# Side-chain changes in a minibinder for a Trichocoleus methyltransferase domain

## Sequences and site

Target, a methyltransferase domain-containing protein from Trichocoleus (possibly a single domain of it): MNQALQKQLASEYQLAETTYAIAGKQLIIFNVANNYELLDKIDPDDFQKDERMPYWAEIWPASIALAEFVLTHPQFQQACCLELGSGVGVVSVAGAIAGAQMLTTDYFTEALDFAQLNASANQVAIATQWLDWRDITLTQQFDYILAADVLYEERNHAPILQAIAQLLTPSGTAYISDPQRPIAKKFLELAAEHNFQLQTITNPVAWRELTLSVDIHALSQI

Starting minibinder, 63 residues: MRERYERFLERLYNFFSAYFIDPEEFPELFEEIQVDGNDIRSAYRAFLKIKDIVFRRLRRRRR

Predicted complex (target, then binder):
Amino acid sequence: MNQALQKQLASEYQLAETTYAIAGKQLIIFNVANNYELLDKIDPDDFQKDERMPYWAEIWPASIALAEFVLTHPQFQQACCLELGSGVGVVSVAGAIAGAQMLTTDYFTEALDFAQLNASANQVAIATQWLDWRDITLTQQFDYILAADVLYEERNHAPILQAIAQLLTPSGTAYISDPQRPIAKKFLELAAEHNFQLQTITNPVAWRELTLSVDIHALSQI
Amino acid sequence: MRERYERFLERLYNFFSAYFIDPEEFPELFEEIQVDGNDIRSAYRAFLKIKDIVFRRLRRRRR
């Protein structure tokens, strides 16, 4: 457990600690207990540029569903994996527990600090890196790309596809989870137009005393 | 200003659409919250209030 990082984040945020039972594993996840604290931390210049909302502080059902998928499927063992839009890192922590080499990326550096704390809390390691989908600076390719709940804005669909096309190995697969938002259909249409093969699995997920349906879209290049 | 406000409403609607919100109710929720499209703090505060309302409604449906 990285006590220095926990102390650092606790000086800036009220921390909430939740233990998620996912695929028979206990995942310890820290997040922001009082999301209103983020009001003072929003950079007005970033908002003026692309109006980016800091949704990273919440744990969403699509993240839980994708984490369960990663923990119950064997291909992630020792695989080279990238997560796009990690938030506090639930999926990356699951990936590391499953034995993957995780590069965890998000636009918000604060989210990546939480992802590192969460990896430490589960006695696993991840690498973190800031990433803007519109300006991909990575030169490495990955066996798997994971992204949970990234399809809620159409303007991000083309950048996400371009990132996947650039960063996926020729035989690799991207797994994108989405809680069945109608707008996500536009992403699937765009992917098909760009010669991706698509397969979709729909799984129930328990979240906040509810059961919700989450799609996991598998994208591979033809 | 009004164009930015409407764009903001659409973004929040798309975000919460996964949770079975009625599209006709969404603008009414925003009128009481007084969202300023030029102020990200007001926008994020509105998101948090809408989230609480939407998730409270989901729990009632499950009863």

All structures here are computed, and every effect on binding is a prediction drawn from them, not a measurement.

The site includes a largely hydrophobic helical stretch of the target (Tyr36, Leu38, Leu39), an aromatic patch (Tyr55, Trp60, Tyr152), strand residues Trp207, Leu210 and Leu212, and charged loop residues such as Glu51 and Glu58. The binder meets these with helix 1, the following loop and helix 3. Each design is built from, and compared with, the current lead, initially the starting sequence.

## Helix 3 and neighboring helix 1 contacts

Following p.Leu48Arg, the binder is predicted to hold the target less tightly. Binder Leu48 rests against target Asn35 and Tyr36, whereas the arginine variant cannot be placed reliably on the target. A long, charged side chain probably suits this snug contact poorly. The starting sequence remains the lead.

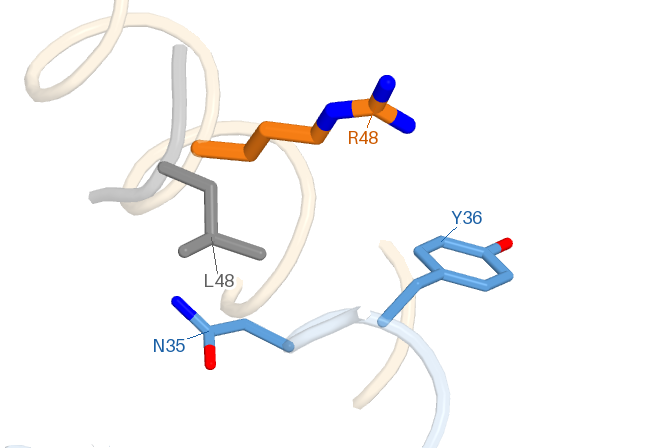
The p.Leu48Arg change beside target Asn35 and Tyr36, with the old side chain gray, the new one orange and target residues blue. Each close-up shows one of several predicted models, with close polar atoms joined by dashes; the text counts only contacts that most of the models share.

Predicted binding after p.Ile50Leu is essentially unchanged. Neither isomer makes a lasting target contact from this helix 3 position, and the salt bridge between binder Arg7 and target Glu51 disappears at no evident cost. The change is not kept.

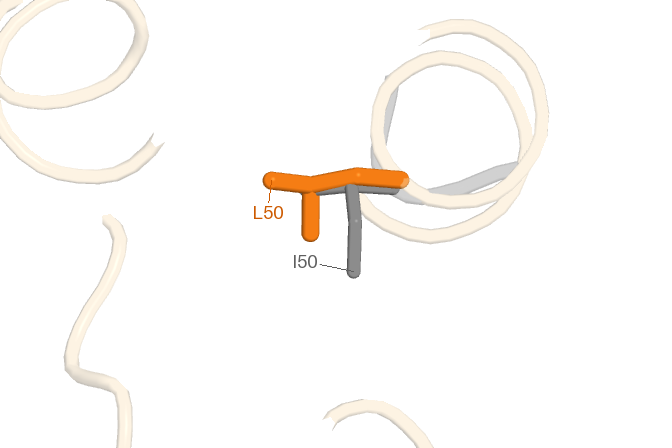
The p.Ile50Leu change, with no target residue near enough to draw.

For p.Arg45Gln + p.Phe47Thr + p.Leu58Arg, the computed binding outlook is strongly negative. In the lead, binder Arg45 lies against target Leu39, binder Phe47 against target Met53, Tyr55 and Trp60, and binder Leu58 against target Leu210. The variant has no dependable binding geometry and is dropped. Shrinking an aromatic anchor and putting charge on a hydrophobic contact are both plausible causes, but they cannot be separated.

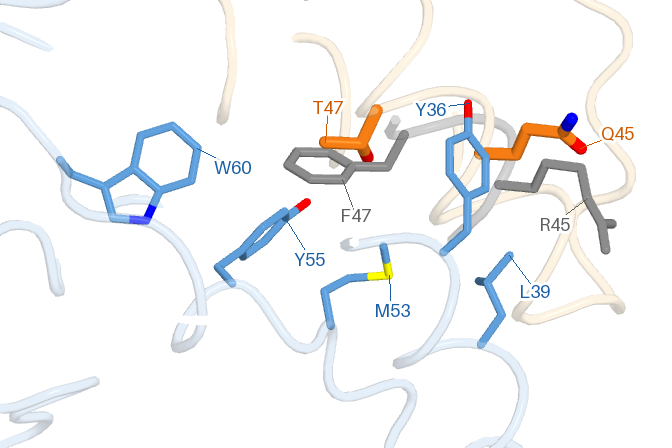
The p.Phe47Thr and p.Arg45Gln changes with target Tyr36, Leu39, Met53, Tyr55 and Trp60.

Consider p.Lys49Gln. Relative to the current lead, modeled affinity is neither raised nor lowered. Both side chains only graze target Tyr36 from helix 3, so the charge here seems to matter little. Binder Arg59 no longer sits near the like-charged target Arg208, without apparent benefit, and the lead stands.

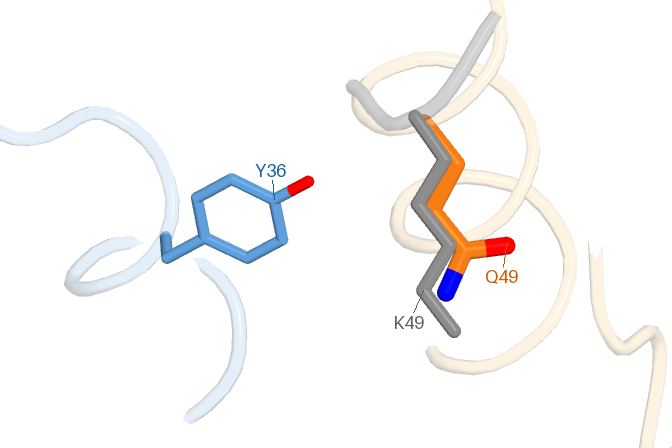
The p.Lys49Gln change beside target Tyr36.

The p.Arg7Glu + p.Arg41Ala + p.Tyr44Leu variant is expected to perform worse than the current lead. Binder Glu7 cannot form the salt bridge that arginine makes with target Glu51, and binder Ala41 gives up both side-chain packing and a hydrogen bond to the backbone of target Leu39. Binder Leu44 still reaches target Leu39, Ile42 and Pro54, but misses Leu38 and Met53, which the broader tyrosine covers. Contacts gained elsewhere apparently do not compensate, and the set is discarded.

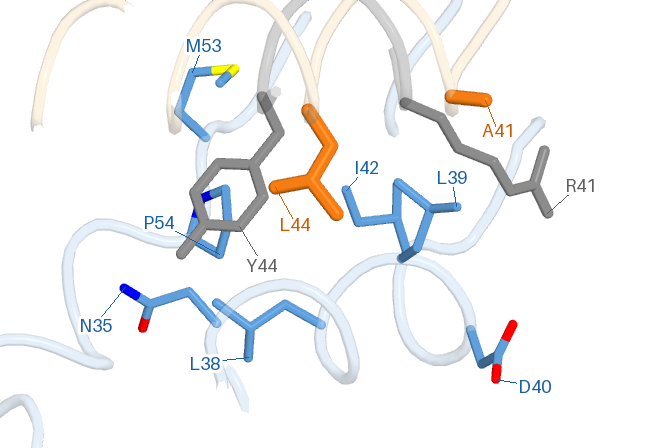
The p.Tyr44Leu and p.Arg41Ala changes with target Leu38, Leu39, Ile42, Met53 and Pro54.

With p.Arg11Tyr + p.Phe15Asn + p.Phe47Ile, the binder is predicted to bind far less tightly. In the lead, binder Arg11 forms salt bridges with target Glu51 and Glu153, while binder Phe15 and Phe47 both lie against target Tyr55 and Trp60. The variant finds no convincing placement and is set aside. Removing the charge pairing while reducing the hydrophobic cover of the aromatic patch is probably too much, though no single change can be blamed.

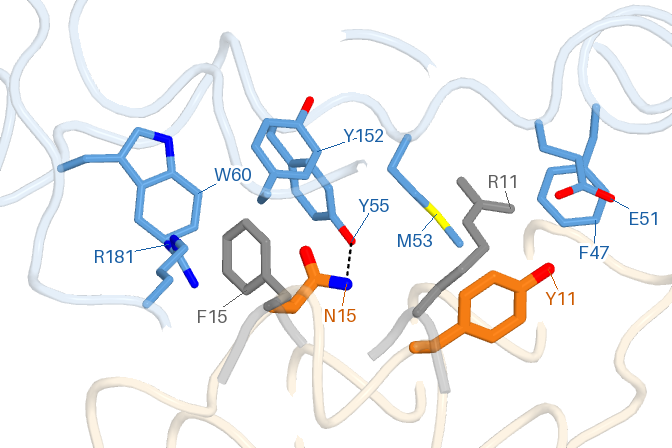
The p.Arg11Tyr and p.Phe15Asn changes with target Glu51, Tyr55, Trp60, Tyr152 and Arg181.

## The loop after helix 1 and the interface edges

Predicted binding after p.Ala18Gly is improved. In the binder loop, alanine presses against target Pro179 and Arg181, whereas glycine only skims these and Gln180. Neighboring binder Tyr19 now contacts target Pro179 and hydrogen-bonds to target Asp149. Losing the methyl group, or gaining backbone freedom, may let the loop settle better, although some packing is lost elsewhere. This design becomes the current lead.

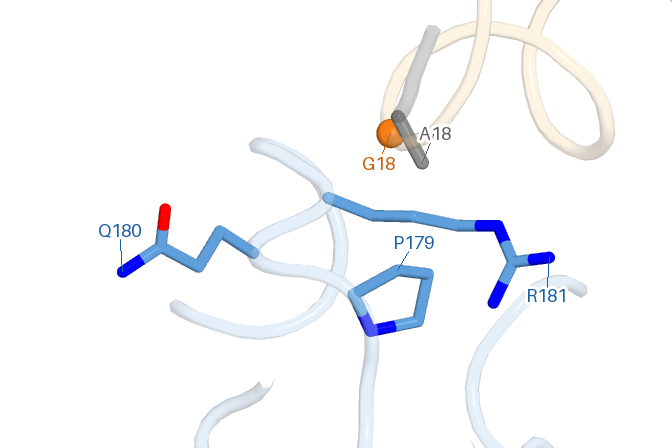
The p.Ala18Gly change with target Pro179, Gln180 and Arg181.

The modeled outlook for p.Asn14Asp + p.Tyr19Phe is negative. Binder Asp14 stays against target Ile183 but loses the backbone hydrogen bond that Asn14 makes to target Arg181. Binder Phe19 keeps target Trp60, Pro61 and Leu212 but loses Pro179 and, lacking a hydroxyl, the bond to Asp149. Either change could be responsible, and neither is retained.

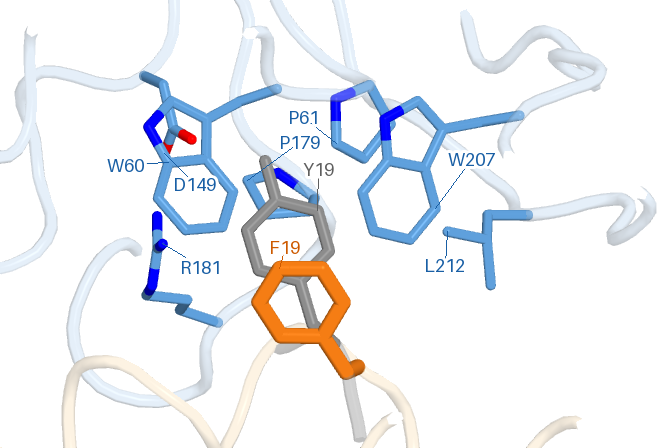
The p.Tyr19Phe change with target Trp60, Pro61, Asp149, Pro179 and Leu212.

Next is p.Phe20Lys + p.Ile40Gly + p.Arg62Gln, which raises computed affinity relative to the current lead. Binder Lys20 abandons the phenylalanine's contact with target Trp207. Binder Gly40 only brushes target Ile42 and Phe47, where isoleucine lay against target Glu51, Arg52 and Met53, and nearby binder Ala43 now meets target Phe47. Binder Gln62 trades a hydrogen bond to the backbone of target Glu209 for one to that of Thr211, and adds packing with Leu210. Both ends of helix 3 may seat better, though credit cannot be divided. All three changes carry forward, even though binder Tyr19 loses its bond to target Asp149.

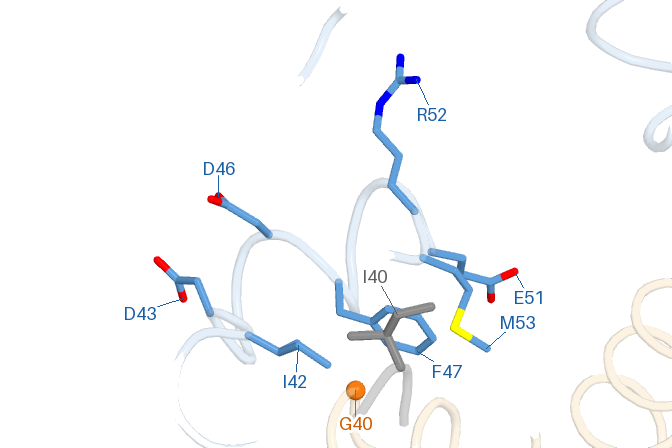
The p.Ile40Gly change with target Ile42, Phe47, Glu51, Arg52 and Met53.

Against the target, p.Phe8Leu + p.Phe55Ile is predicted to outperform the current lead. Binder Leu8 makes only slight contact with target Met53, less than phenylalanine does. Binder Ile55 leaves target Trp60, keeps Trp207 and adds Arg208. Binder Tyr19 also reaches target Trp207, and binder Arg59 hydrogen-bonds to the backbone of target Arg208. Less bulk may allow a closer fit along the target strand. The pair is adopted in the new lead.

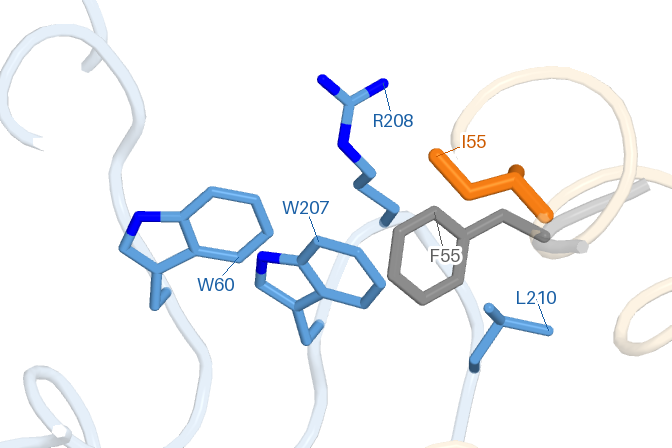
The p.Phe55Ile change with target Trp60, Trp207, Arg208 and Leu210.

Following p.Asn38Ser + p.Asp52Ala, the binder is expected to bind less tightly. Binder Ser38, in a loop, gains a faint contact with target Phe47, while Ala52 in helix 3 loses the aspartate's faint contact with target Tyr36. These marginal differences do not explain the result, and the lead is unchanged.

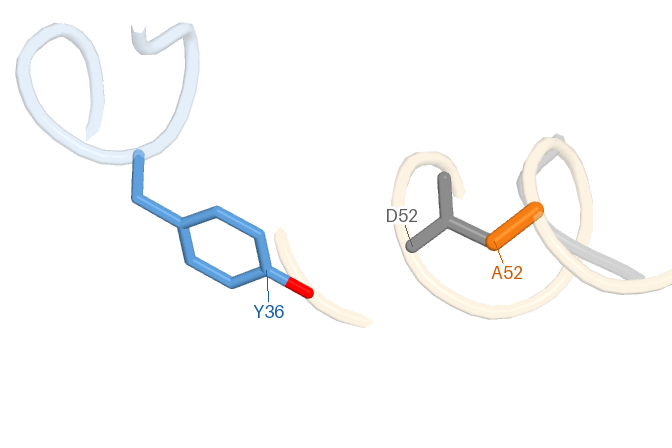
The p.Asp52Ala change beside target Tyr36.

Modeled binding after p.Arg7Lys is about the same. Binder Arg7 has no persistent target contact in the current lead, and lysine merely approaches target Glu51. Exchanging one positive side chain for another at this edge of helix 1 seems inconsequential, and arginine stays.

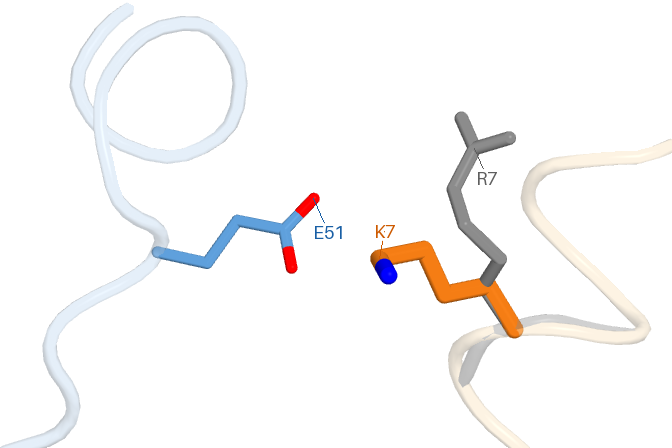
The p.Arg7Lys change beside target Glu51.

## The aromatic patch and the target strand

For p.Phe15Val + p.Tyr19Phe + p.Leu58Phe, the predicted binding outlook is neutral. Binder Val15 loses target Trp60 but keeps Tyr55, Tyr152 and the backbone hydrogen bond to Arg181. Binder Phe19 loses target Pro61 and Pro179, while binder Phe58 extends from target Leu210 to Leu212. All three positions remain hydrophobic, and gains may offset losses. The design does not displace the lead.

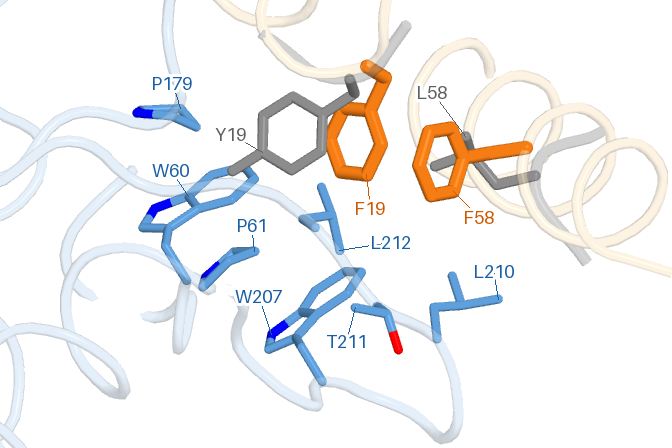
The p.Tyr19Phe and p.Leu58Phe changes with target Pro61, Pro179, Trp207, Leu210 and Leu212.

Consider p.Phe15Val + p.Phe16Leu + p.Leu58Phe. Computed affinity falls far below that of the current lead. Binder Val15 keeps the phenylalanine's partners, binder Phe58 touches target Glu209 as well as Leu210, and binder Leu16 grazes target Arg181, where Phe16 has no lasting contact. Binder Arg11, however, loses its salt bridge to target Glu153 and its hydrogen bond to the Glu51 backbone. Because the changes at 15 and 58 are tolerated in the preceding design, suspicion falls on p.Phe16Leu, which may disturb the support of helix 1, though it is not tested alone. The set is rejected.

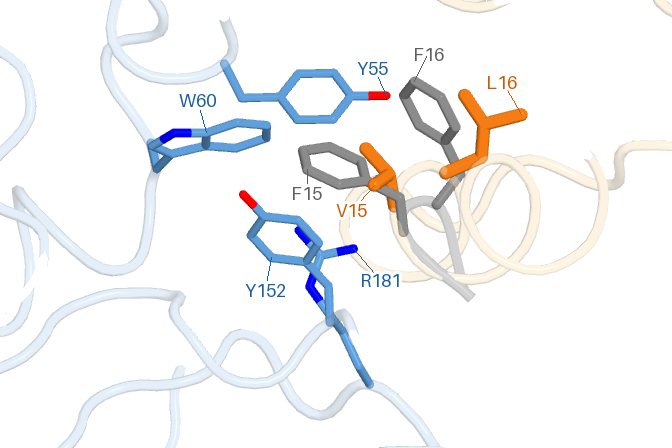
The p.Phe15Val and p.Phe16Leu changes with target Tyr55, Trp60, Tyr152 and Arg181.

The p.Tyr13Trp variant is predicted to perform much worse than the current lead. Neither ring makes a stable target contact, and the only loss is between binder Asn14 and target Ile183, which hardly accounts for so large an effect. The bigger ring may upset the binder's own packing around helix 1. Tyrosine is retained.

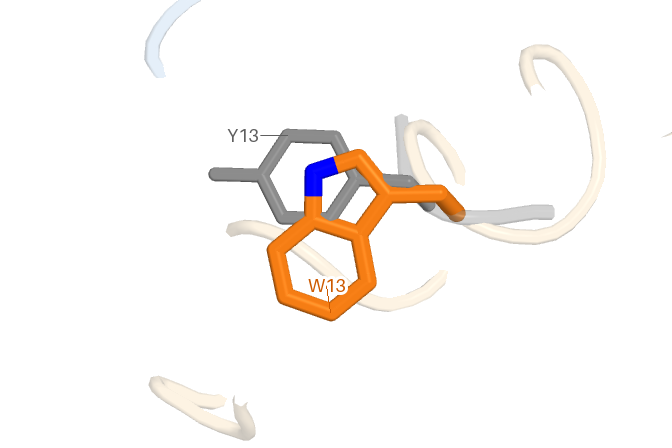
The p.Tyr13Trp change, with no target residue within drawing range.

With p.Gly40Val + p.Ile55Phe + p.Gln62Arg, the binder is expected to hold the target less tightly. Binder Val40 sits against target Ile42 and binder Phe55 regains target Trp60. Binder Arg62, however, loses the glutamine's hydrogen bond to target Thr211, and binder Arg59 loses both target Leu210 and its bond to the Arg208 backbone. A looser grip on the strand may outweigh the added packing, so the lead stands.

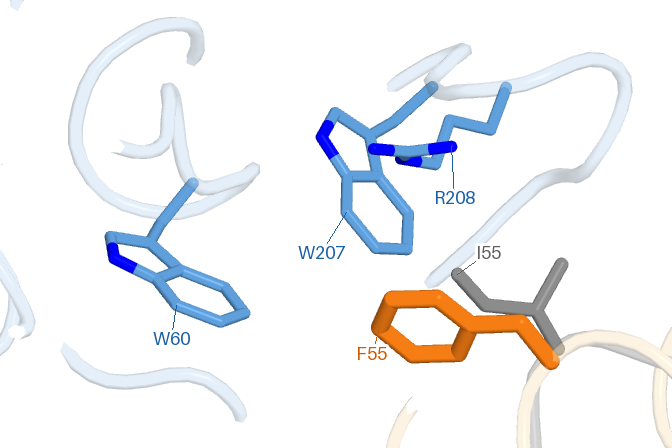
The p.Ile55Phe change with target Trp60, Trp207 and Arg208.

Predicted binding after p.Asn38Ser + p.Arg59Ala is reduced. Binder position 38 makes no consistent target contact with either residue. Binder Ala59 is too short to bond to the backbone of target Arg208 and scarcely reaches Leu210. That loss is a plausible cause, but p.Asn38Ser appears in an earlier weaker design too and may contribute. Neither change is kept.

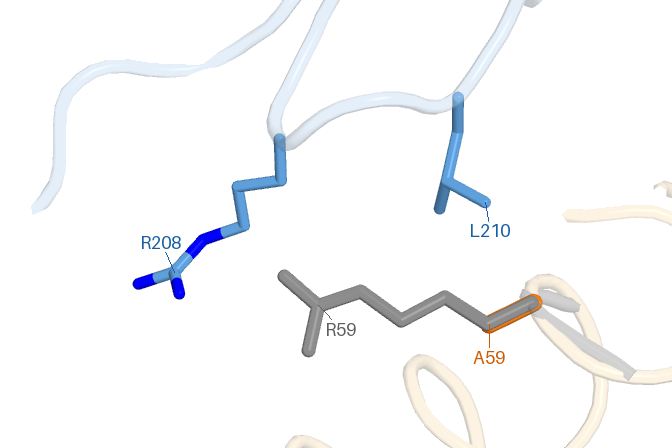
The p.Arg59Ala change with target Arg208 and Leu210.

The computed outlook for p.Tyr19Phe alone is neutral. The binder's ring keeps target Pro61, Trp207 and Leu212 and exchanges Pro179 for Trp60. The hydroxyl thus seems dispensable in this lead. That points toward p.Asn14Asp as the cause of the earlier paired loss, although that lead still had the bond to target Asp149. Tyrosine stays.

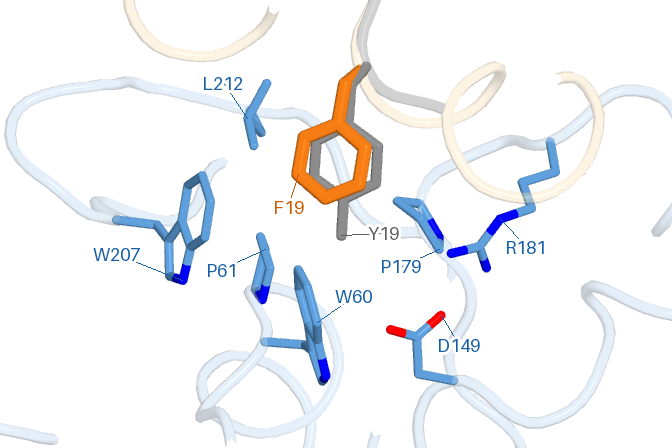
The p.Tyr19Phe change with target Trp60, Pro61, Pro179, Trp207 and Leu212.

## The complete interface

The best design carries p.Phe8Leu + p.Ala18Gly + p.Phe20Lys + p.Ile40Gly + p.Phe55Ile + p.Arg62Gln. It is predicted to bind far better than the starting sequence, with a confidently modeled interface.

Final sequence: MRERYERLLERLYNFFSGYKIDPEEFPELFEEIQVDGNDGRSAYRAFLKIKDIVIRRLRRRQR

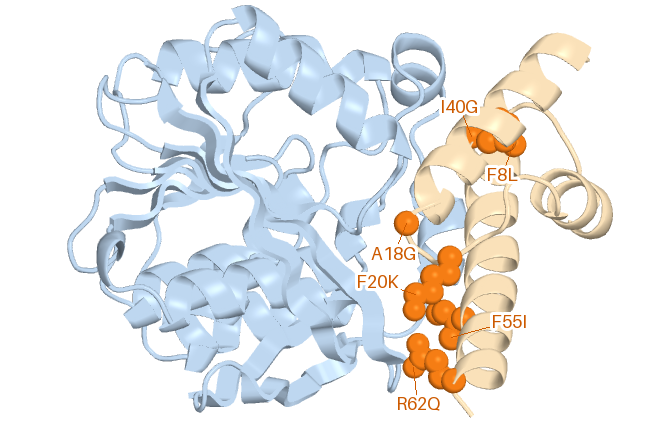
The whole final complex, with the target pale blue, the binder pale orange and side chains that differ from the start as orange spheres.

The predictions favor a hydrophobic center: binder Phe15 and Phe47 over target Tyr55 and Trp60, a broad Tyr44 across target Leu38, Leu39 and Met53, and Leu48 against target Tyr36. Binder position 19 accepts tyrosine or phenylalanine, and Val15 and Phe58 are tolerated in one combination. Around this center, they favor binder Arg11 at target Glu51 and Glu153, Asn14 near target Arg181, and Lys51 paired with target Glu58. Along the target strand, they favor binder Ile55 and a hydrophobic residue at 58, with Arg59 and Gln62 bonding to the target backbone.

Glycine is favored at binder position 18, as are smaller side chains at 8, 40 and 55, although the evidence for the latter comes only from combined changes. The models argue against arginine at 48, against stripping several anchors at once, and against assuming that residues off the interface are free to vary: binder Tyr13, and probably Phe16, are best left in place.